Student: The target is a DUF3572 domain-containing protein from Kiloniellaceae: MISEKEQAEQLAASALSWIAQDPDRLGRFLAICGVGPAEIRERVGDPAFMGGILDFLLAHEPDLIEFAEWAGVEPSFPMQIRPALPGGEDYHYS

The starting antibody Fv, with heavy (HC) and light (LC) chains each numbered sequentially, is: VH: EVQLVQSGAELKKPGESLKISCKASGYDLFFDTVVWVRQMPGEGLEWMGSILFLLSSTRYSLSFEGRVTFSVDKSTTTAYLQWSSLKVSDSAIYYCARLKKLSRREIWFDPWGQGTLVTVSS VL: DIVMTQSPSSLSASVGDRVTITCRASQSITNTVNWYQQKPGKAPKVLIYAVDKLESGIPSRFSGSGSGSHFTLTISSLQPEDFATYYCQEIDDNLVATFGQGTKVEIK

Folding the sequences together gives this model.
Amino acid sequence: MISEKEQAEQLAASALSWIAQDPDRLGRFLAICGVGPAEIRERVGDPAFMGGILDFLLAHEPDLIEFAEWAGVEPSFPMQIRPALPGGEDYHYS
Amino acid sequence: EVQLVQSGAELKKPGESLKISCKASGYDLFFDTVVWVRQMPGEGLEWMGSILFLLSSTRYSLSFEGRVTFSVDKSTTTAYLQWSSLKVSDSAIYYCARLKKLSRREIWFDPWGQGTLVTVSS
Amino acid sequence: DIVMTQSPSSLSASVGDRVTITCRASQSITNTVNWYQQKPGKAPKVLIYAVDKLESGIPSRFSGSGSGSHFTLTISSLQPEDFATYYCQEIDDNLVATFGQGTKVEIK
């Protein structure tokens, strides 16, 4: 039994693992998030950073679809779970 | 070249605790999943479970849940397999391996550590 | 959980023989199926991944096939270095893995 927050953190960690497998994906992630490689290690415990990983996927549909296929989840799932992490209010209002 | 290096052989008595290690040489496991596999003397391979470094997220085989603990040290990028109270039946070779996943259906274990022989006897 | 049953448990063969090892799943699966080779005192190494894909550096005499509940590893012409124990493995979407019990290939 795991909370929605834990589910979102696990999905974000899986996404980060997938991003890190491809130098081009990783380079785009680092550039968009404004972080260096060393900062990733410091930030993975931060729920706001984990939310930012999901935002990276949600901002680019081809990445989102490819990740979802790789992970074996519905493409709609990252959007559905995003509000469980800080900064996700922009995706839900009521 | 990526190698997984495991801690050396252990000779223990029943009831003692033990923690063995697995660390990559020339590679950083931080983004990876490490799996643990047991091979009892003269027997086949048994999957024990896995741990994702990033979150220390564990999954245990039903046979091993409650019997062992997986952990990681993110500062040294080292994975650990631990028993709180060894039994003679824990005598085996224990392997770590990296889980490699290229797609939903392309998943295997590569590389493997060299194995750690654990002998538990009275 | 899925049970993977290999046959035969052991076999004797001569250099040059064609060897076939089978692995049956306890139910029909679409999961990943891999094959590993293990020599005495050594860690296993992957030969075939995802049913039929040959790992880099593995000789082409090794091949895999199958679907559903029936999977095979074939060595088209057995070489002296191929005397070893072979394991099939399935992995599901949750990354839960199961090995077959192994097949020992010995020199005749």

Tutor: All structures and binding effects here are predictions from modelled interfaces, not measurements.

Student: Would ordering HC F31Y give me a better binder than I have now?

Tutor: Yes, it is predicted to bind better, and it becomes the parent. In CDR-H1, tyrosine packs against target L16, A20 and I40 and makes a backbone hydrogen bond to S17, just as phenylalanine does. An aromatic ring suits this nonpolar patch, but the unchanged contacts don't explain why the hydroxyl helps.

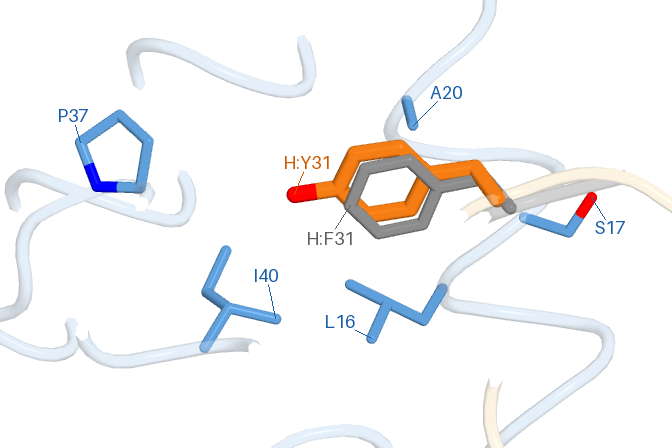
HC F31Y, with the old side chain gray, the new one orange, and target L16, S17, A20, P37 and I40 blue. These views use one predicted model apiece and draw its polar contacts as dashes; the text follows the consensus of the predictions, so the two can differ.

Student: How would you classify the effect of HC D32Y on affinity: enhancing, neutral or detrimental?

Tutor: Detrimental in the model. This CDR-H1 aspartate has no steady target contact. Tyrosine reaches target Q21, and HC L55 gains target Q10, but HC K101 loses its backbone hydrogen bond to Q21. The added packing may not repay that loss.

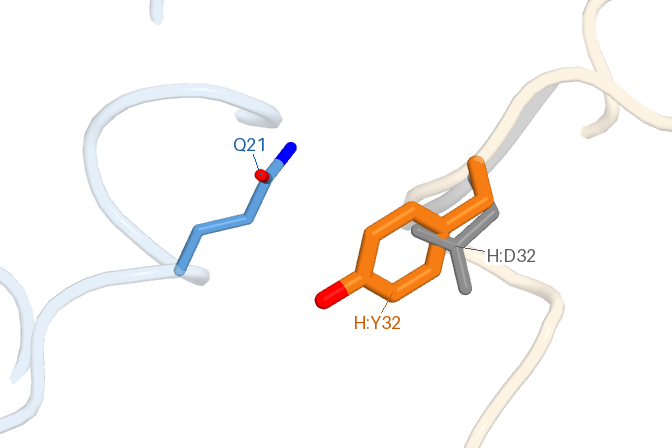
HC D32Y beside target Q21.

Student: How does HC F30W change affinity for the target?

Tutor: It is predicted to lower it sharply. The CDR-H1 phenylalanine lies against target R41 and V44. Tryptophan keeps only R41, and framework residue HC K74 loses its backbone hydrogen bond to that arginine. The larger ring probably fits poorly.

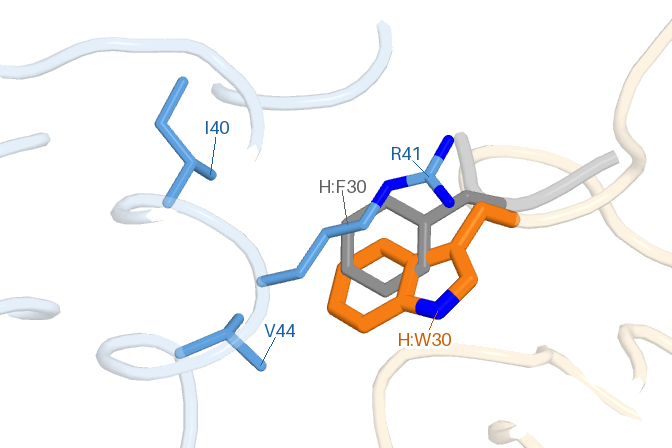
HC F30W with target I40, R41 and V44.

Student: What does HC S103D do to the strength of the complex?

Tutor: Nothing notable is predicted, so the parent stays. Serine in CDR-H3 only grazes target W70, and aspartate grazes E69 and W70, perhaps too lightly for its charge to matter. The HC K74 bond to target R41 disappears here too, suggesting it is dispensable.

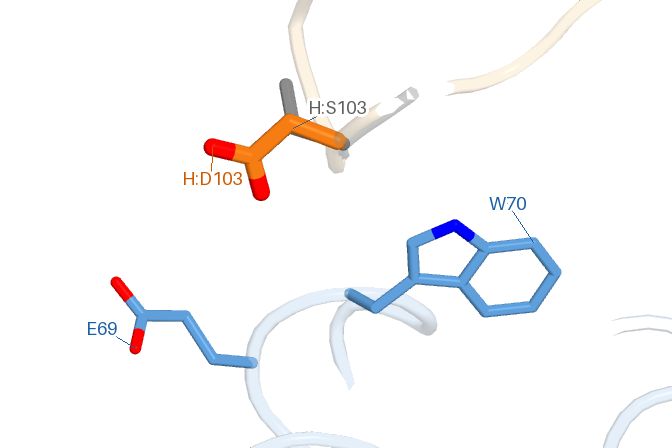
HC S103D near target E69 and W70.

Student: Does HC F30E make the antibody less effective at binding?

Tutor: Yes, far less effective, by prediction. The variant has no reliably modelled placement, so its contacts are unknown. Glutamate might seem a natural partner for target R41, but it removes the ring that covers R41 and V44, a plausible cause of the drop.

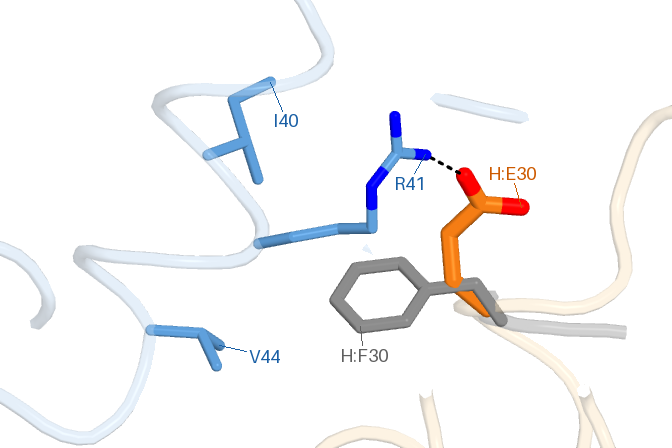
HC F30E with target I40, R41 and V44.

Student: Should I worry about what HC K101R does to binding?

Tutor: Yes, binding is predicted to worsen. The CDR-H3 lysine packs against and hydrogen-bonds with target W70, while its backbone bonds to target Q21. Arginine keeps the W70 interactions and adds target A71, but loses the Q21 bond. With the charge conserved, shape is the likelier problem.

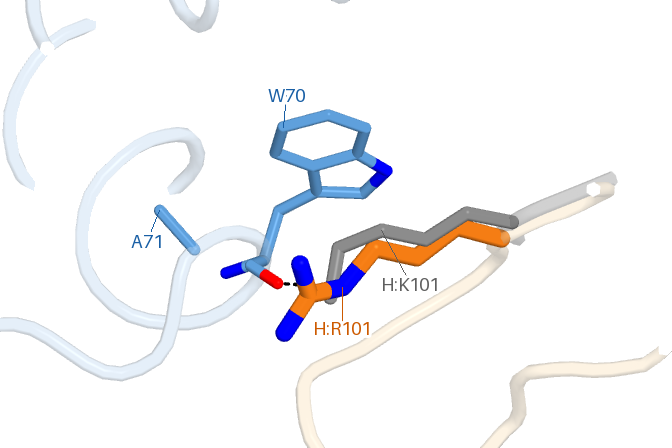
HC K101R beside target W70 and A71.

Student: Would ordering HC L54I with HC K100Q give me a better binder?

Tutor: Yes, a better one is expected, and both mutations enter the parent. In CDR-H2, isoleucine keeps leucine's contacts with target A13, L16 and V44 and adds S17. HC position 100, in CDR-H3, has no steady target contact as lysine or glutamine. Isoleucine's branching may fit the helix better, but neither mutation appears alone, so neither can take the credit.

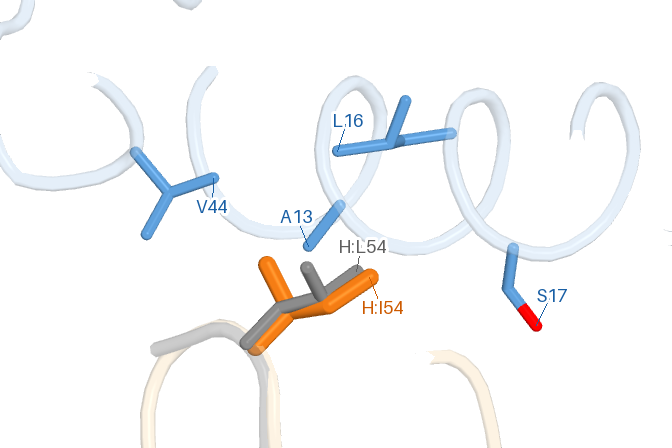
HC L54I among target A13, L16, S17 and V44.

Student: Is HC L52F enhancing, neutral or detrimental for affinity?

Tutor: Enhancing, as computed, and it is carried forward. This CDR-H2 leucine meets only target A13, whereas phenylalanine spreads over A13, S14 and S17. Small residues on the helix probably leave room for a flat ring. Meanwhile, HC L55 exchanges target E9 and M50 for Q10.

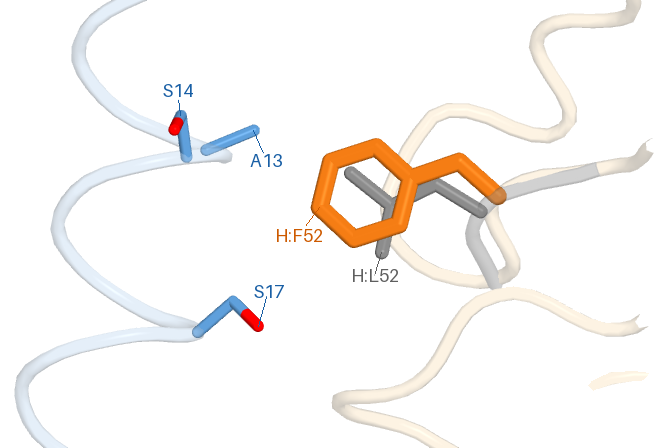
HC L52F with target A13, S14 and S17.

Student: How does HC F30L change affinity?

Tutor: It probably lowers it, the model says. Leucine holds target R41 but loses V44, and its neighbours rearrange. HC Y31 gains target L26 but loses its bond to S17, HC F52 gains target L16, and HC I54 trades target A13 and L16 for I40. Hydrophobicity alone seems insufficient here.

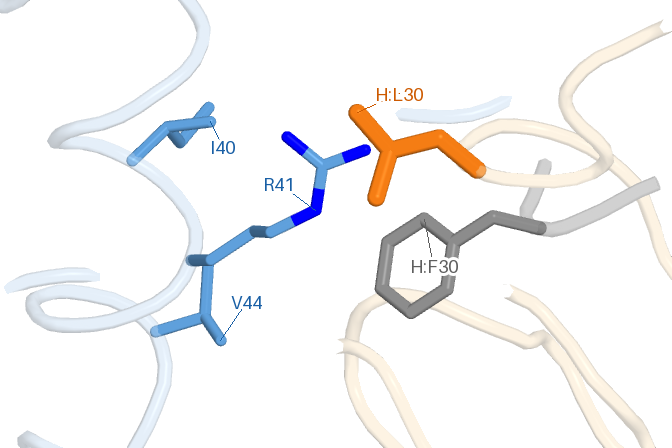
HC F30L with target I40, R41 and V44.

Student: What does HC S103P do to the strength of the complex?

Tutor: It is predicted to weaken it. Where serine merely brushes target W70, proline rests against E69 and W70, and HC R104 forms a salt bridge with target E69 while leaving G72. However, HC K101 loses hydrogen bonds to target Q21 and the W70 backbone. Proline's rigidity may bend the loop away from these bonds.

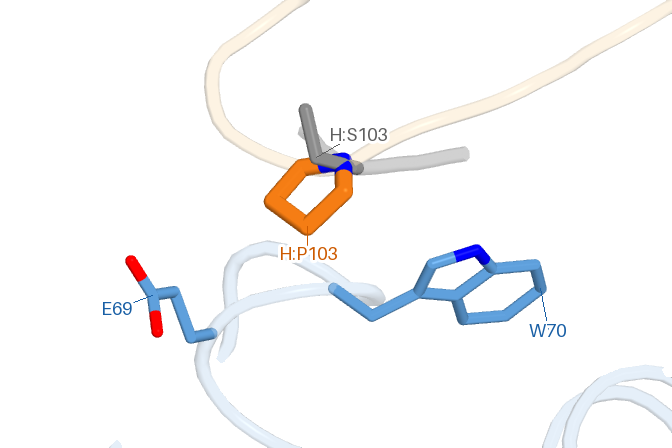
HC S103P near target E69 and W70.

Student: Does HC F30L together with HC L55F make binding less effective?

Tutor: Yes, far less effective in the model. HC position 30 again loses target V44, with the same shifts in its neighbours. At HC position 55 in CDR-H2, leucine touches target Q10 and A13, while phenylalanine meets target A12, A13, L16, M50 and I53. The pair fares worse than HC F30L alone, so the new ring appears to add a cost despite its wider reach.

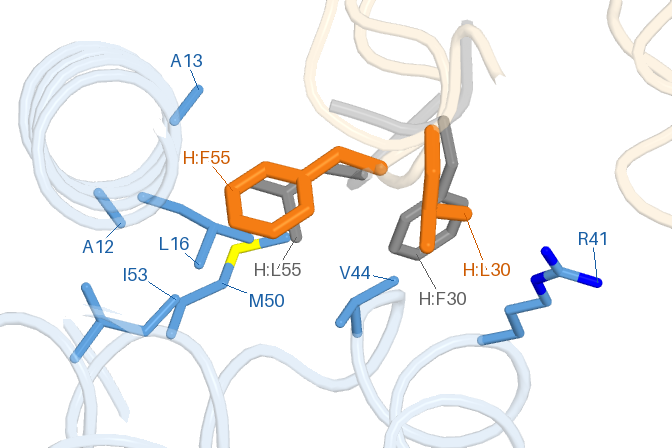
HC L55F and F30L, with the old binder laid onto the new pose, among target A12, A13, L16, R41, V44, M50 and I53.

Student: Should I worry about what HC F52H does to binding?

Tutor: No, predicted binding is about the same, and the parent keeps phenylalanine. Histidine still rests on target A13, and replaces packing against S14 and S17 with a hydrogen bond to S17, which may compensate. HC L55 returns from target Q10 to E9 and M50.

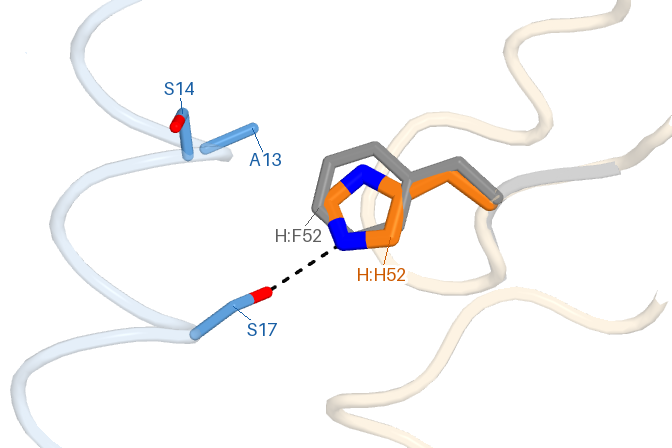
HC F52H with target A13, S14 and S17.

Student: Would ordering HC F30N give me a better binder?

Tutor: No, a far worse one is predicted. Asparagine retains target R41 but not V44. HC I54 also loses target A13, and HC L55 swaps target Q10 for M50. A small polar amide is probably a poor substitute for the ring against valine.

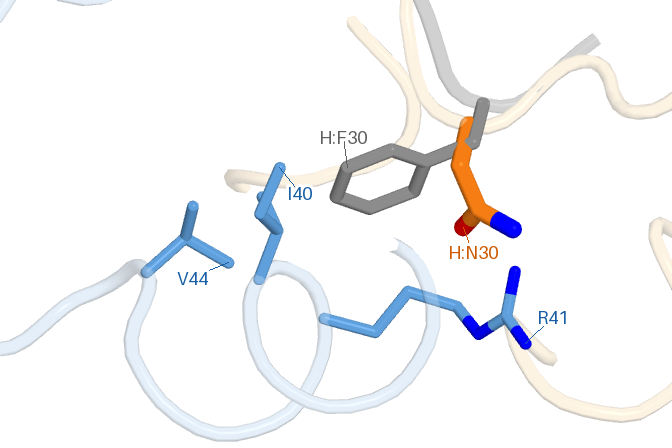
HC F30N with target I40, R41 and V44.

Student: How would you classify HC Y31N with HC K101M: enhancing, neutral or detrimental?

Tutor: Strongly detrimental to predicted affinity. No trustworthy arrangement emerges, so only the old contacts can guide us. Asparagine removes the ring lying on target L16, A20 and I40, and methionine cannot supply lysine's side-chain hydrogen bond to the target W70 backbone. Either or both could be responsible.

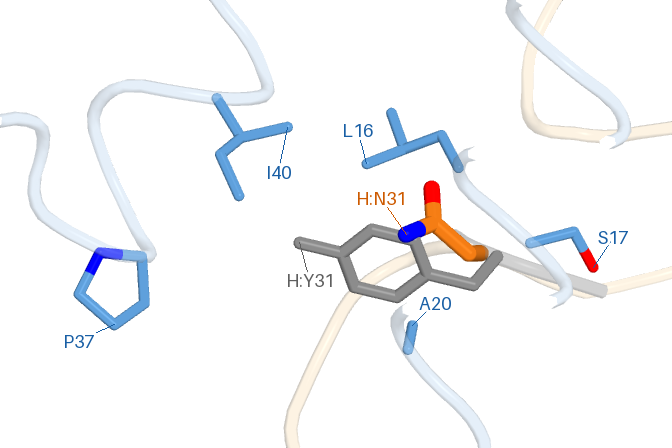
HC Y31N, with the variant laid onto the parent's pose, beside target L16, S17, A20, P37 and I40.

Student: How does HC L55Y change affinity?

Tutor: It is expected to lower it greatly. Leucine touches target Q10 and A13. Tyrosine keeps A13, leaves Q10, reaches target V44 and M50, and hydrogen-bonds to the V44 backbone. These contacts don't explain the drop, though the earlier phenylalanine variant also suggests that a ring is too bulky here.

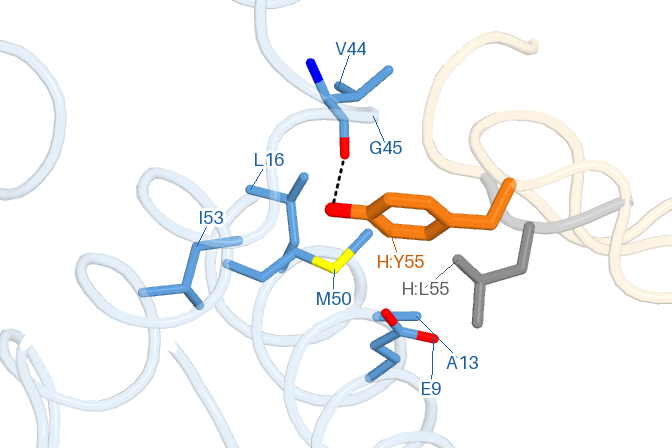
HC L55Y among target E9, A13, L16, V44, G45, M50 and I53.

Student: Which design comes out best overall?

Tutor: The one carrying HC F31Y, L52F, L54I and K100Q, with LC unchanged, which is predicted to bind far better than the start through a confidently modelled interface: VH: EVQLVQSGAELKKPGESLKISCKASGYDLFYDTVVWVRQMPGEGLEWMGSIFFILSSTRYSLSFEGRVTFSVDKSTTTAYLQWSSLKVSDSAIYYCARLQKLSRREIWFDPWGQGTLVTVSS VL: DIVMTQSPSSLSASVGDRVTITCRASQSITNTVNWYQQKPGKAPKVLIYAVDKLESGIPSRFSGSGSGSHFTLTISSLQPEDFATYYCQEIDDNLVATFGQGTKVEIK

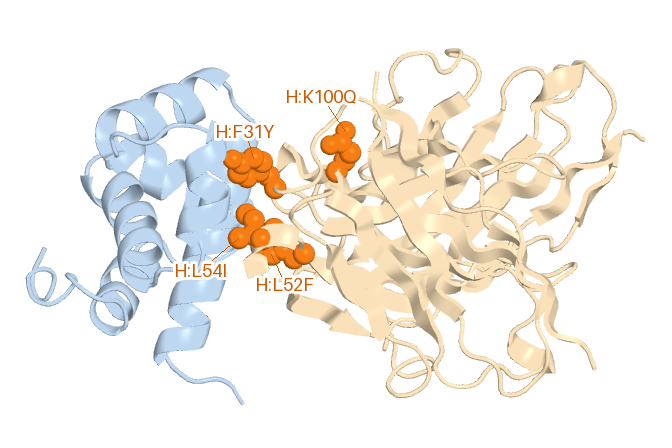
The final complex, with the target pale blue, the binder pale orange and side chains that differ from the start as orange spheres.

Student: So what does this target want from a binder?

Tutor: The predictions favor closely fitted aromatic and aliphatic side chains against its helices, supplied here by HC. Phenylalanine at HC 30, spanning target R41 and V44, beats every replacement tried. They favor tyrosine at HC 31 over target L16, A20 and I40, and phenylalanine or histidine at HC 52 beside target A13 and S17. Leucine suits HC 55, and isoleucine appears to suit HC 54, though it is only assessed alongside HC K100Q.

Around this core, the favored design keeps a salt bridge from HC D28 to target R41, packing from HC R104 to target G72, and lysine at HC 101, bonded to target Q21 and W70. The predictions argue against aromatic rings at HC 55, tyrosine at HC 32, arginine at HC 101 and proline at HC 103, all of which make new contacts while giving up existing ones.